# Edits to a nanobody designed against ribosomal protein uS8

The target was the bacterial small ribosomal subunit protein uS8.

Target sequence: MTDPIADMLTRIRNANVVYRETVDVPASRMKRAIAQILKEEGFIRDYELVEDGKQGIIRLHLKYGPNRERVISGLKRISRPGLRVYAGYEELPRVLGGLGIAVLSTSKGIMTEKRARQEHIGGEVLCYVW

Starting nanobody, numbered sequentially along the chain: EVQLVESGGGLVQPGGSLRLSCAASGGTISSFVLGWFRQAPGKEREFVAAINWARDKTAYADSVKGRFTISADNSKNTAYLQMNSLKPEDTAVYYCAKLDLFSPDDWGQGTLVTVSS

Modelled complex:
């Protein structure tokens, strides 16, 4: 596994396209932080940690509107192990005018660009979600 | 496969109003995130407004906030962009598009808006 975050995003994307109720990803501290942000921002209904005798599983509960609208319209991996992408405080990205979010890894933890802006801090741009 | 057709452009004086339409066929307008974009002569296409019905959320470019409103009429399968207090810098070809991970695949011909005395 060379890019665990890209793997997580791909699993979510594939499940979302076919309207699955849940998607399982191997757990990690970073992926748990991303899942929490997705929940707080209203992109998923919930997530839970499932013990599997190893690192565990994050089970994400995907969210859809009453007319089968996909709540997550897209996910994009930005920074990759072979090509990292950073943004300073003054260059924090804004996804679709604020309709979407950017998720950053900063010295103060994993957060959205909105919170990073409030904290006056930059970081590595992990992904966009919209 | 959903298809989107823009209409409603025209010539309007500064301070005027205009409503653009984005009619959908082959799918339901409210089943995806819809965006409005514009391209002025000699400039890159830029974001104007977007709506995600499933999240009950809209967003606007800073240059149009408070003046433009995105909406939809599901019975007509049509989205709208209400443009008020128009300025010469709003002159552009306007496009509506289904938003996806990488960029809209299909741009229509757009609808020309000219704001001029």
């Amino acid at each position: 596994m060379t890019d665990p975050i890209a793997d997580m995003l791909t699993r979510i994307r594939n499940a979302n396209v076919v309207y699955r109720e849940t998607v399982d990803v191997p757990a990690s501290r970073m992926k748990r932080a991303i899942a929490q942000i997705l929940k707080e921002e209203g992109f998923i209904r919930d997530y839970e940690l499932v013990e599997d005798g190893k690192q565990g599983i994050i089970r994400l509960h995907l969210k859809y509107g009453p007319n089968r609208e996909r709540v997550i319209s897209g996910l994009k991996r930005i920074s990759r192990p072979g090509l990292r992408v950073y943004a300073g405080y003054e260059e924090l990205p804004r996804v679709l005018g604020g309709l979407g979010i950017a998720v950053l890894s900063t010295s103060k933890g994993i957060m959205t660009e909105k919170r990073a802006r409030q904290e006056h801090i930059g970081g590595e741009v992990l992904c966009y979600v919209w | 496969e959903v298809q989107l057709v823009e209409s409603g452009g025209g010539l309007v004086q500064p301070g005027g109003s205009l409503r653009l339409s984005c009619a959908a066929s082959g799918g339901t307008i409210s089943s995806f995130v819809l965006g409005w974009f514009r391209q002025a002569p000699g400039k890159e296409r830029e974001f104007v407004a977007a709506i995600n019905w499933a999240r009950d959320k809209t967003a606007y470019a800073d240059s149009v906030k408070g003046r433009f409103t995105i909406s939809a009429d599901n019975s007509k399968n049509t989205a709208y962009l209400q443009m008020n207090s128009l300025k010469p810098e709003d002159t552009a070809v306007y496009y509506c598009a289904k938003l996806d991970l990488f960029s809209p695949d299909d741009w229509g011909q757009g609808t020309l808006v000219t704001v001029s005395s």

All structures and binding outcomes reported here were predicted by computation, and none was measured.

1. The first edit, L99G, removed a CDR3 side chain that rested against target Leu96. The predicted outcome for engagement of the target was a large improvement, and the variant became the baseline. Gly99 only grazed target Ser73, but the nanobody settled into a different pose. Binder Val33 loosened from Ser73, while binder Ala50, Arg55 and Ala59 gained packing on target Leu99, Gly42 and Gly98, respectively. Removing the leucine probably gave CDR3 the room or flexibility to let CDR2 sit more closely.

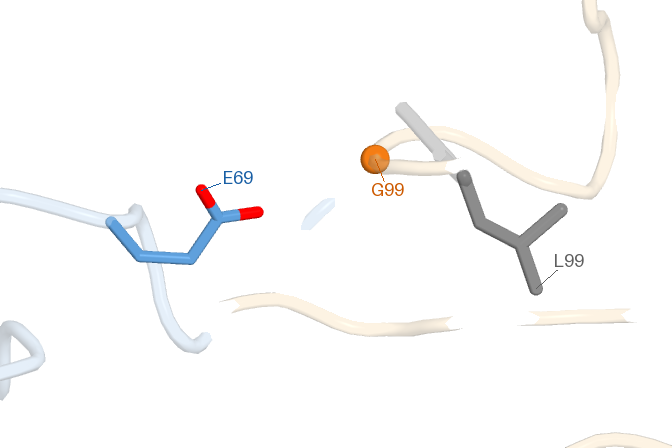
L99G near target Glu69, with the old binder laid onto the new pose and the old side chain gray, the new residue orange and target residues blue. In every panel, a dashed line is a polar contact in that particular model; the description keeps to bonds found in a majority of the models.

2. V33L and R55L were made together. Val33, in CDR1, lightly touched target Glu69, Ser73 and Leu99. Arg55, in CDR2, hydrogen-bonded to the backbone of target Glu41 and Leu99, formed a salt bridge with Glu41, and packed against Gly42, Phe43 and Val71. With both edits, the modelled complex seemed more loosely bound. Leu33 gained packing on target Ser73, Leu96, Leu99 and Trp130, but Leu55 kept only Phe43 and Val71. The loss of arginine's polar bonds was a plausible cause, although the edits were not separated.

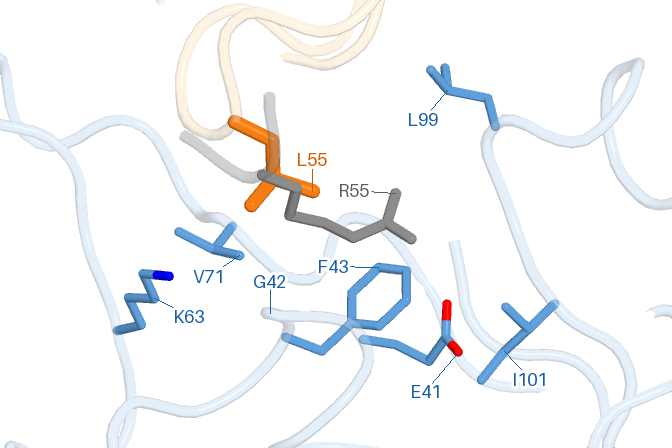
R55L beside target Glu41, Gly42, Phe43, Val71 and Leu99.

3. D100E lengthened an acidic CDR3 residue that lay against target Ser73 and Trp130 and hydrogen-bonded to the latter. In predicted binding, the advantage went to the baseline. Glu100 still packed on Trp130 but lost the hydrogen bond and the Ser73 contact, and the CDR2 packing gained in round 1 disappeared. The extra methylene probably carried the carboxylate beyond its best position.

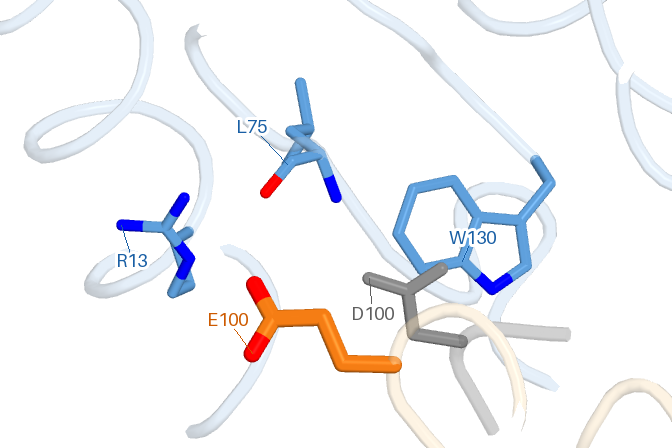
D100E with target Arg13, Leu75 and Trp130, the old binder overlaid on the new pose.

4. This round paired D100E, at the aspartate bonded to target Trp130, with S103Y, at a CDR3 serine with no steady target contact. The computed outcome for engagement was a loss. Glu100 only brushed Trp130, and Tyr103 found no lasting partner. The result resembled that of D100E alone, suggesting that the tyrosine did not make up for the missing aspartate.

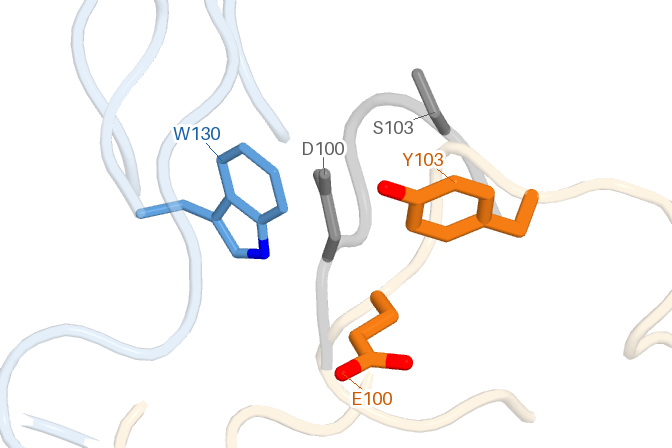
D100E and S103Y near target Trp130, with the old binder superimposed on the new pose.

5. L101K put a charged side chain in place of a CDR3 leucine that packed against target Leu96. The predicted complex seemed less tightly bound. Lys101 made no steady contact, and the CDR2 packing from round 1 was lost, although the backbone of binder Gly99 gained a hydrogen bond to target Trp130. Lysine's charged tip favors water and was presumably a poor match for the nonpolar Leu96.

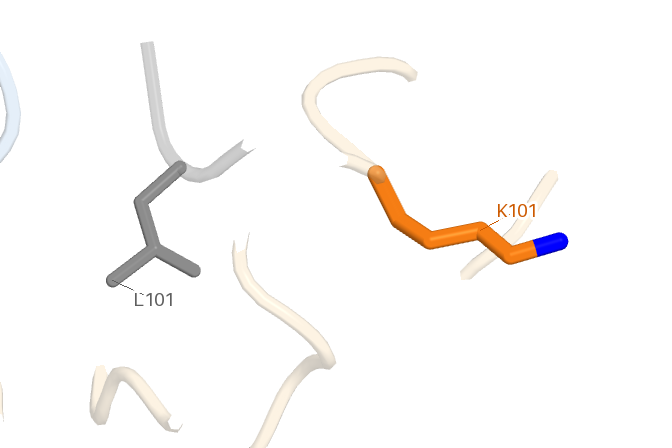
L101K, with the old binder laid onto the new pose and no target residue close enough to be drawn.

6. S31I and A50Q were introduced together. Ser31, in CDR1, touched and hydrogen-bonded to target Asn67, while Ala50, in CDR2, packed against target Leu99. The binding prediction favored the baseline by a wide margin. The variant could not be placed on the target with confidence, so its contacts could not be interpreted. Glutamine may have crowded a space suited to alanine, but either edit could have been responsible.

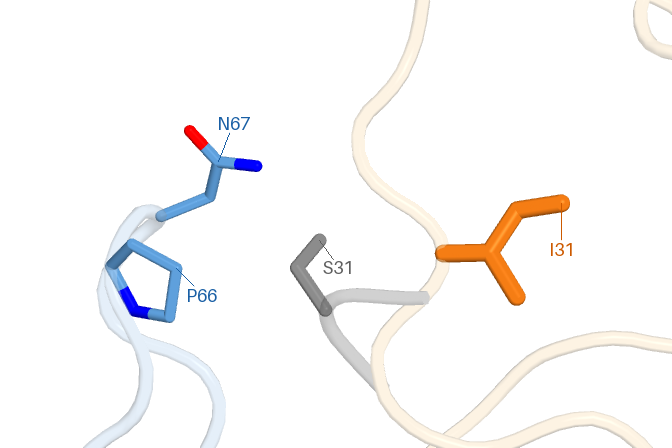
S31I beside target Pro66 and Asn67.

7. G99N and D100S altered adjacent CDR3 residues, the glycine that grazed target Ser73 and the aspartate that engaged Ser73 and Trp130. Their predicted effect on engagement was a loss. Asn99 only skimmed those target residues, and Ser100 had no steady contact. Binder Leu101 reached Trp130, but part of the CDR2 packing fell away. Both the renewed bulk at position 99 and the missing hydrogen bond at position 100 could have contributed.

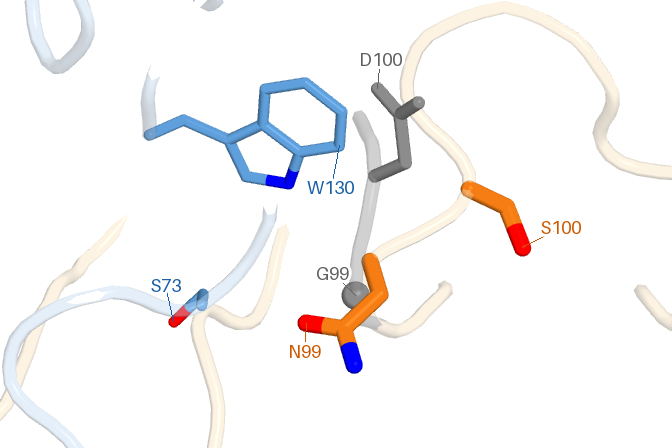
G99N and D100S with target Ser73 and Trp130, the old binder overlaid on the new pose.

8. R55F, made alone, replaced the arginine that bonded to target Glu41 and Leu99 and lay across Gly42, Phe43 and Val71. With this edit, the computed complex seemed more loosely bound. Phe55 preserved the packing on Gly42, Phe43 and Val71 but could form neither the backbone hydrogen bonds nor the salt bridge. Binder Ala50 also left target Leu99. The site therefore appeared to need arginine's polar end as well as its bulk.

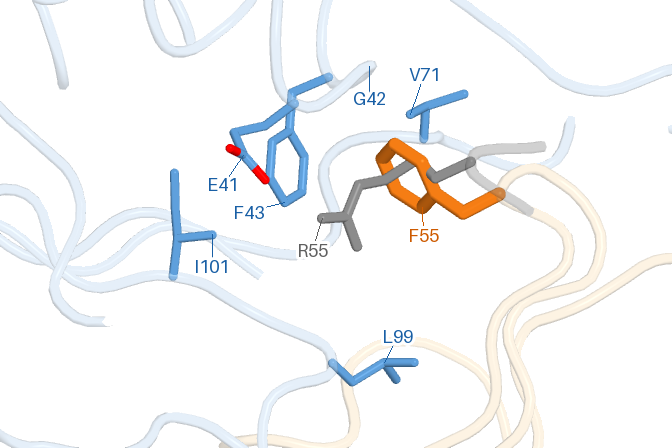
R55F among target Glu41, Gly42, Phe43, Val71 and Leu99.

9. D100W exchanged the aspartate at target Ser73 and Trp130 for a large aromatic residue. Compared for predicted binding, the baseline held the advantage. Trp100 packed against target Leu96 and Trp130, and in a shifted pose binder Val33 and Asn52 gained hydrogen bonds to Ser73 and Val71, respectively. However, the aspartate's hydrogen bond was gone, along with packing by binder Ala50, Arg55 and Lys57. The ring was probably accommodated at the expense of the fit elsewhere.

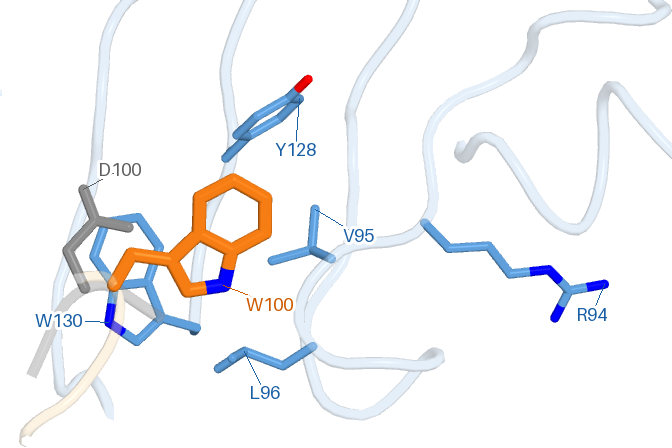
D100W near target Val95, Leu96, Tyr128 and Trp130, with the old binder laid onto the new pose.

10. K57N changed a CDR2 lysine that packed against target Leu99 and lay near the like charge of target Lys114. The modelled outcome for engagement was a loss. Asn57 kept the Leu99 contact and removed the charge pairing, while binder Arg55 lost its packing on target Gly42. Relieving a repulsion would ordinarily help, and the contacts did not clearly explain the result.

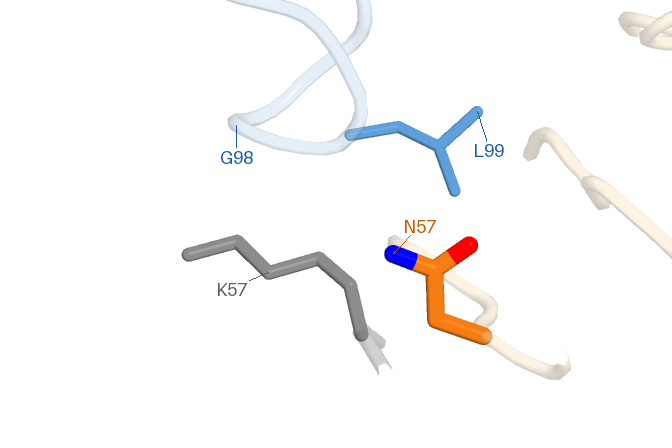
K57N beside target Gly98 and Leu99.

11. V33I enlarged the CDR1 valine that lightly touched target Glu69, Ser73 and Leu99. The predicted complex seemed about as tightly bound as before, and the baseline was retained. Ile33 made similarly faint contacts with target Arg70, Val71, Ser73 and Leu99. There was apparently room for another methyl group, but little for it to grip.

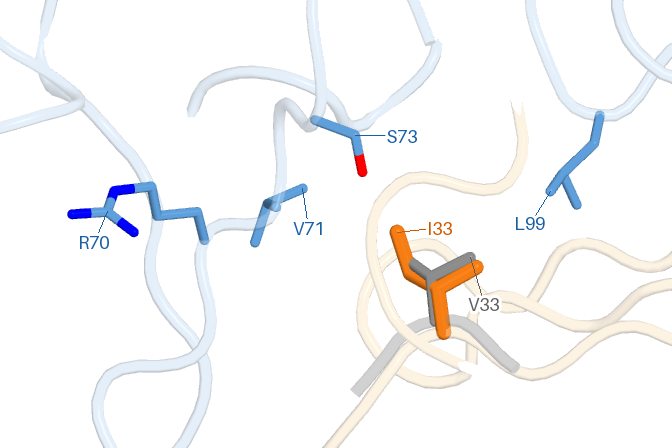
V33I with target Arg70, Val71, Ser73 and Leu99.

12. S31R and D100K placed positive charges at the serine bonded to target Asn67 and the aspartate bonded to target Trp130. In computed binding, the baseline came out ahead. Arg31 packed against target Arg68, bringing like charges together, and Lys100 made only glancing contact with Trp130. Both original hydrogen bonds were lost. Repulsion at position 31 and removal of the aspartate were each plausible causes.

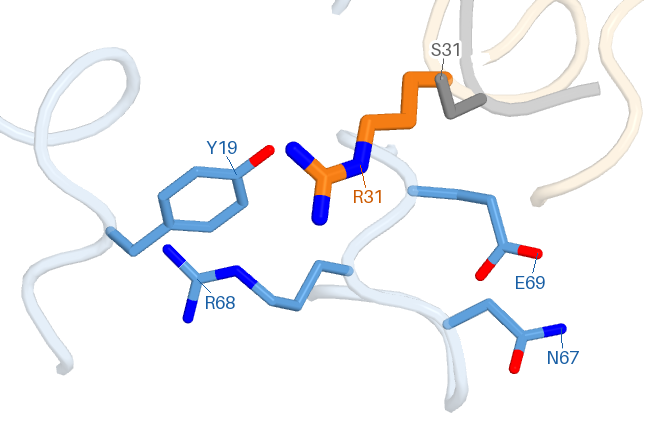
S31R near target Tyr19, Asn67, Arg68 and Glu69, the old binder overlaid on the new pose.

13. R55G removed the side chain anchored at target Glu41 and Leu99, while F102W enlarged a CDR3 ring that packed against target Val95, Tyr128 and Trp130. The predicted outcome for engagement was a loss. Gly55 had no steady contact, and Trp102 exchanged Val95 for target Lys76. The pose moved, and binder Asp100 lost its hold on Trp130. Losing the arginine could have accounted for the result, leaving the tryptophan's own effect uncertain.

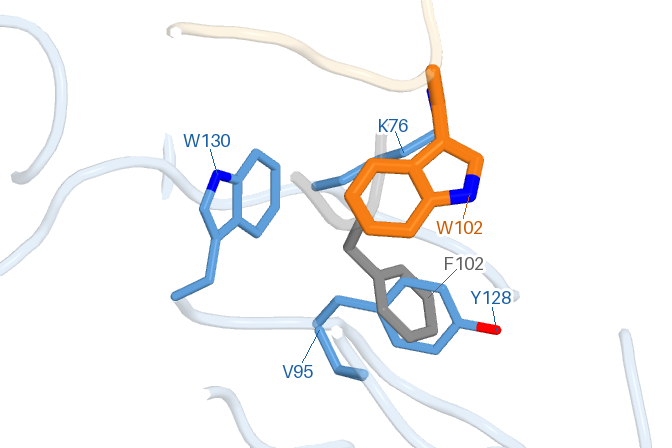
F102W with target Lys76, Val95, Tyr128 and Trp130, the old binder superimposed on the new pose.

14. R55V was combined with F102W, again replacing the arginine at target Glu41 and the phenylalanine at target Val95, Tyr128 and Trp130. The modelled complex seemed more loosely bound. Val55 reached only target Val71, whereas Trp102 kept the phenylalanine's partners and added Lys76. The pose shifted, and binder Ala50, Lys57 and Ala59 lost packing on target Gly98 or Leu99. Broader aromatic contact apparently could not compensate for the arginine's polar bonds.

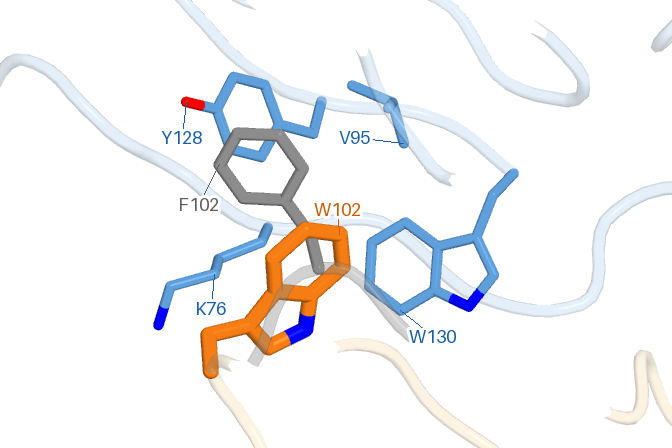
F102W in the R55V variant beside target Lys76, Val95, Tyr128 and Trp130, with the old binder laid onto the new pose.

15. D100N substituted a neutral amide of similar size for the aspartate touching target Ser73 and Trp130. The advantage in predicted binding lay with the baseline. Asn100 retained both the hydrogen bond and the packing with Trp130, though not the Ser73 contact, and binder Lys65 no longer sat near the like-charged target Arg94. These small changes did little to explain the outcome. Since glutamate had also fared worse, the position may have required both aspartate's charge and its short reach.

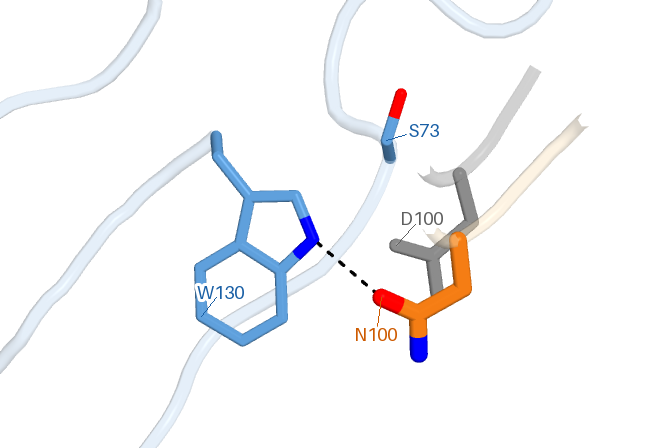
D100N beside target Ser73 and Trp130.

16. S31Y replaced the CDR1 serine that hydrogen-bonded to target Asn67. The computed outcome for engagement was essentially no change, and the baseline stood. Tyr31 made no steady contact, and binder Asp100 lost its packing on target Trp130. The Asn67 bond thus seemed dispensable, which pointed tentatively to A50Q as the greater problem in round 6.

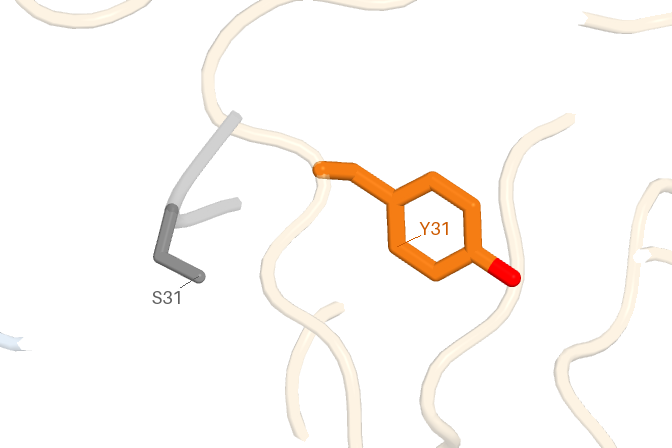
S31Y, with the old binder overlaid on the new pose and no target residue near enough to be drawn.

17. F102L and S103Y changed the phenylalanine lying on target Val95, Tyr128 and Trp130 and the neighboring serine, which had no steady contact. With these edits, the predicted complex seemed more tightly bound, and the variant became the baseline. Leu102 packed against target Leu96 and Trp130, while Tyr103 lay on Trp130 and hydrogen-bonded to target Lys76. The smaller leucine may have opened space for a tyrosine that had found no partner in round 4. That earlier variant also carried D100E, however, and neither of the present edits was tested alone.

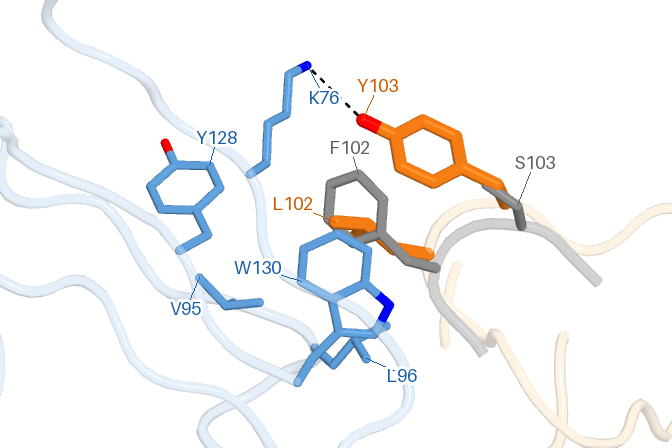
F102L and S103Y with target Lys76, Val95, Leu96, Tyr128 and Trp130.

The best design overall carried L99G, F102L and S103Y. It was predicted to bind far better than the starting nanobody, with a confidently modelled interface.

Final sequence: EVQLVESGGGLVQPGGSLRLSCAASGGTISSFVLGWFRQAPGKEREFVAAINWARDKTAYADSVKGRFTISADNSKNTAYLQMNSLKPEDTAVYYCAKGDLLYPDDWGQGTLVTVSS

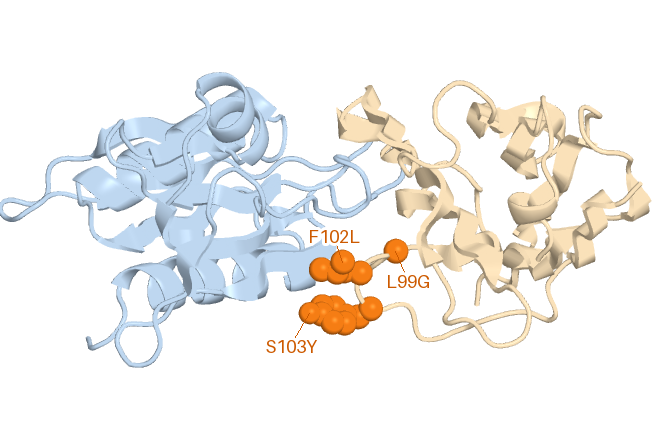
The whole final complex, with the target pale blue, the binder pale orange and the side chains that differ from the start shown as orange spheres.

Around target Trp130 and Leu96, the predictions favored a CDR3 with glycine at position 99, aspartate at 100 to hydrogen-bond with Trp130, and a nonpolar leucine at 101 against Leu96. They also favored the pairing of Leu102 and Tyr103, which packed on Trp130 and reached target Lys76 with a hydrogen bond.

Elsewhere, they favored arginine at binder position 55, which could donate hydrogen bonds to the backbone of target Glu41 and Leu99 while packing across Gly42, Phe43 and Val71. The target loop from Leu96 to Leu99 was covered by binder Phe47, Lys57 and Ala59, and binder Asn52 and Ala54 added hydrogen bonds to target Val71 and Glu69. Of these supporting residues only Lys57 was varied, and lysine was preferred to asparagine.

The predictions argued against replacing binder Arg55 or Asp100, even with residues that kept much of their packing, and against lysine at position 101. Less certainly, they discouraged added bulk at binder positions 50 and 99 and a positive charge facing target Arg68. Binder positions 31 and 33 tolerated tyrosine and isoleucine, respectively, without a predicted gain.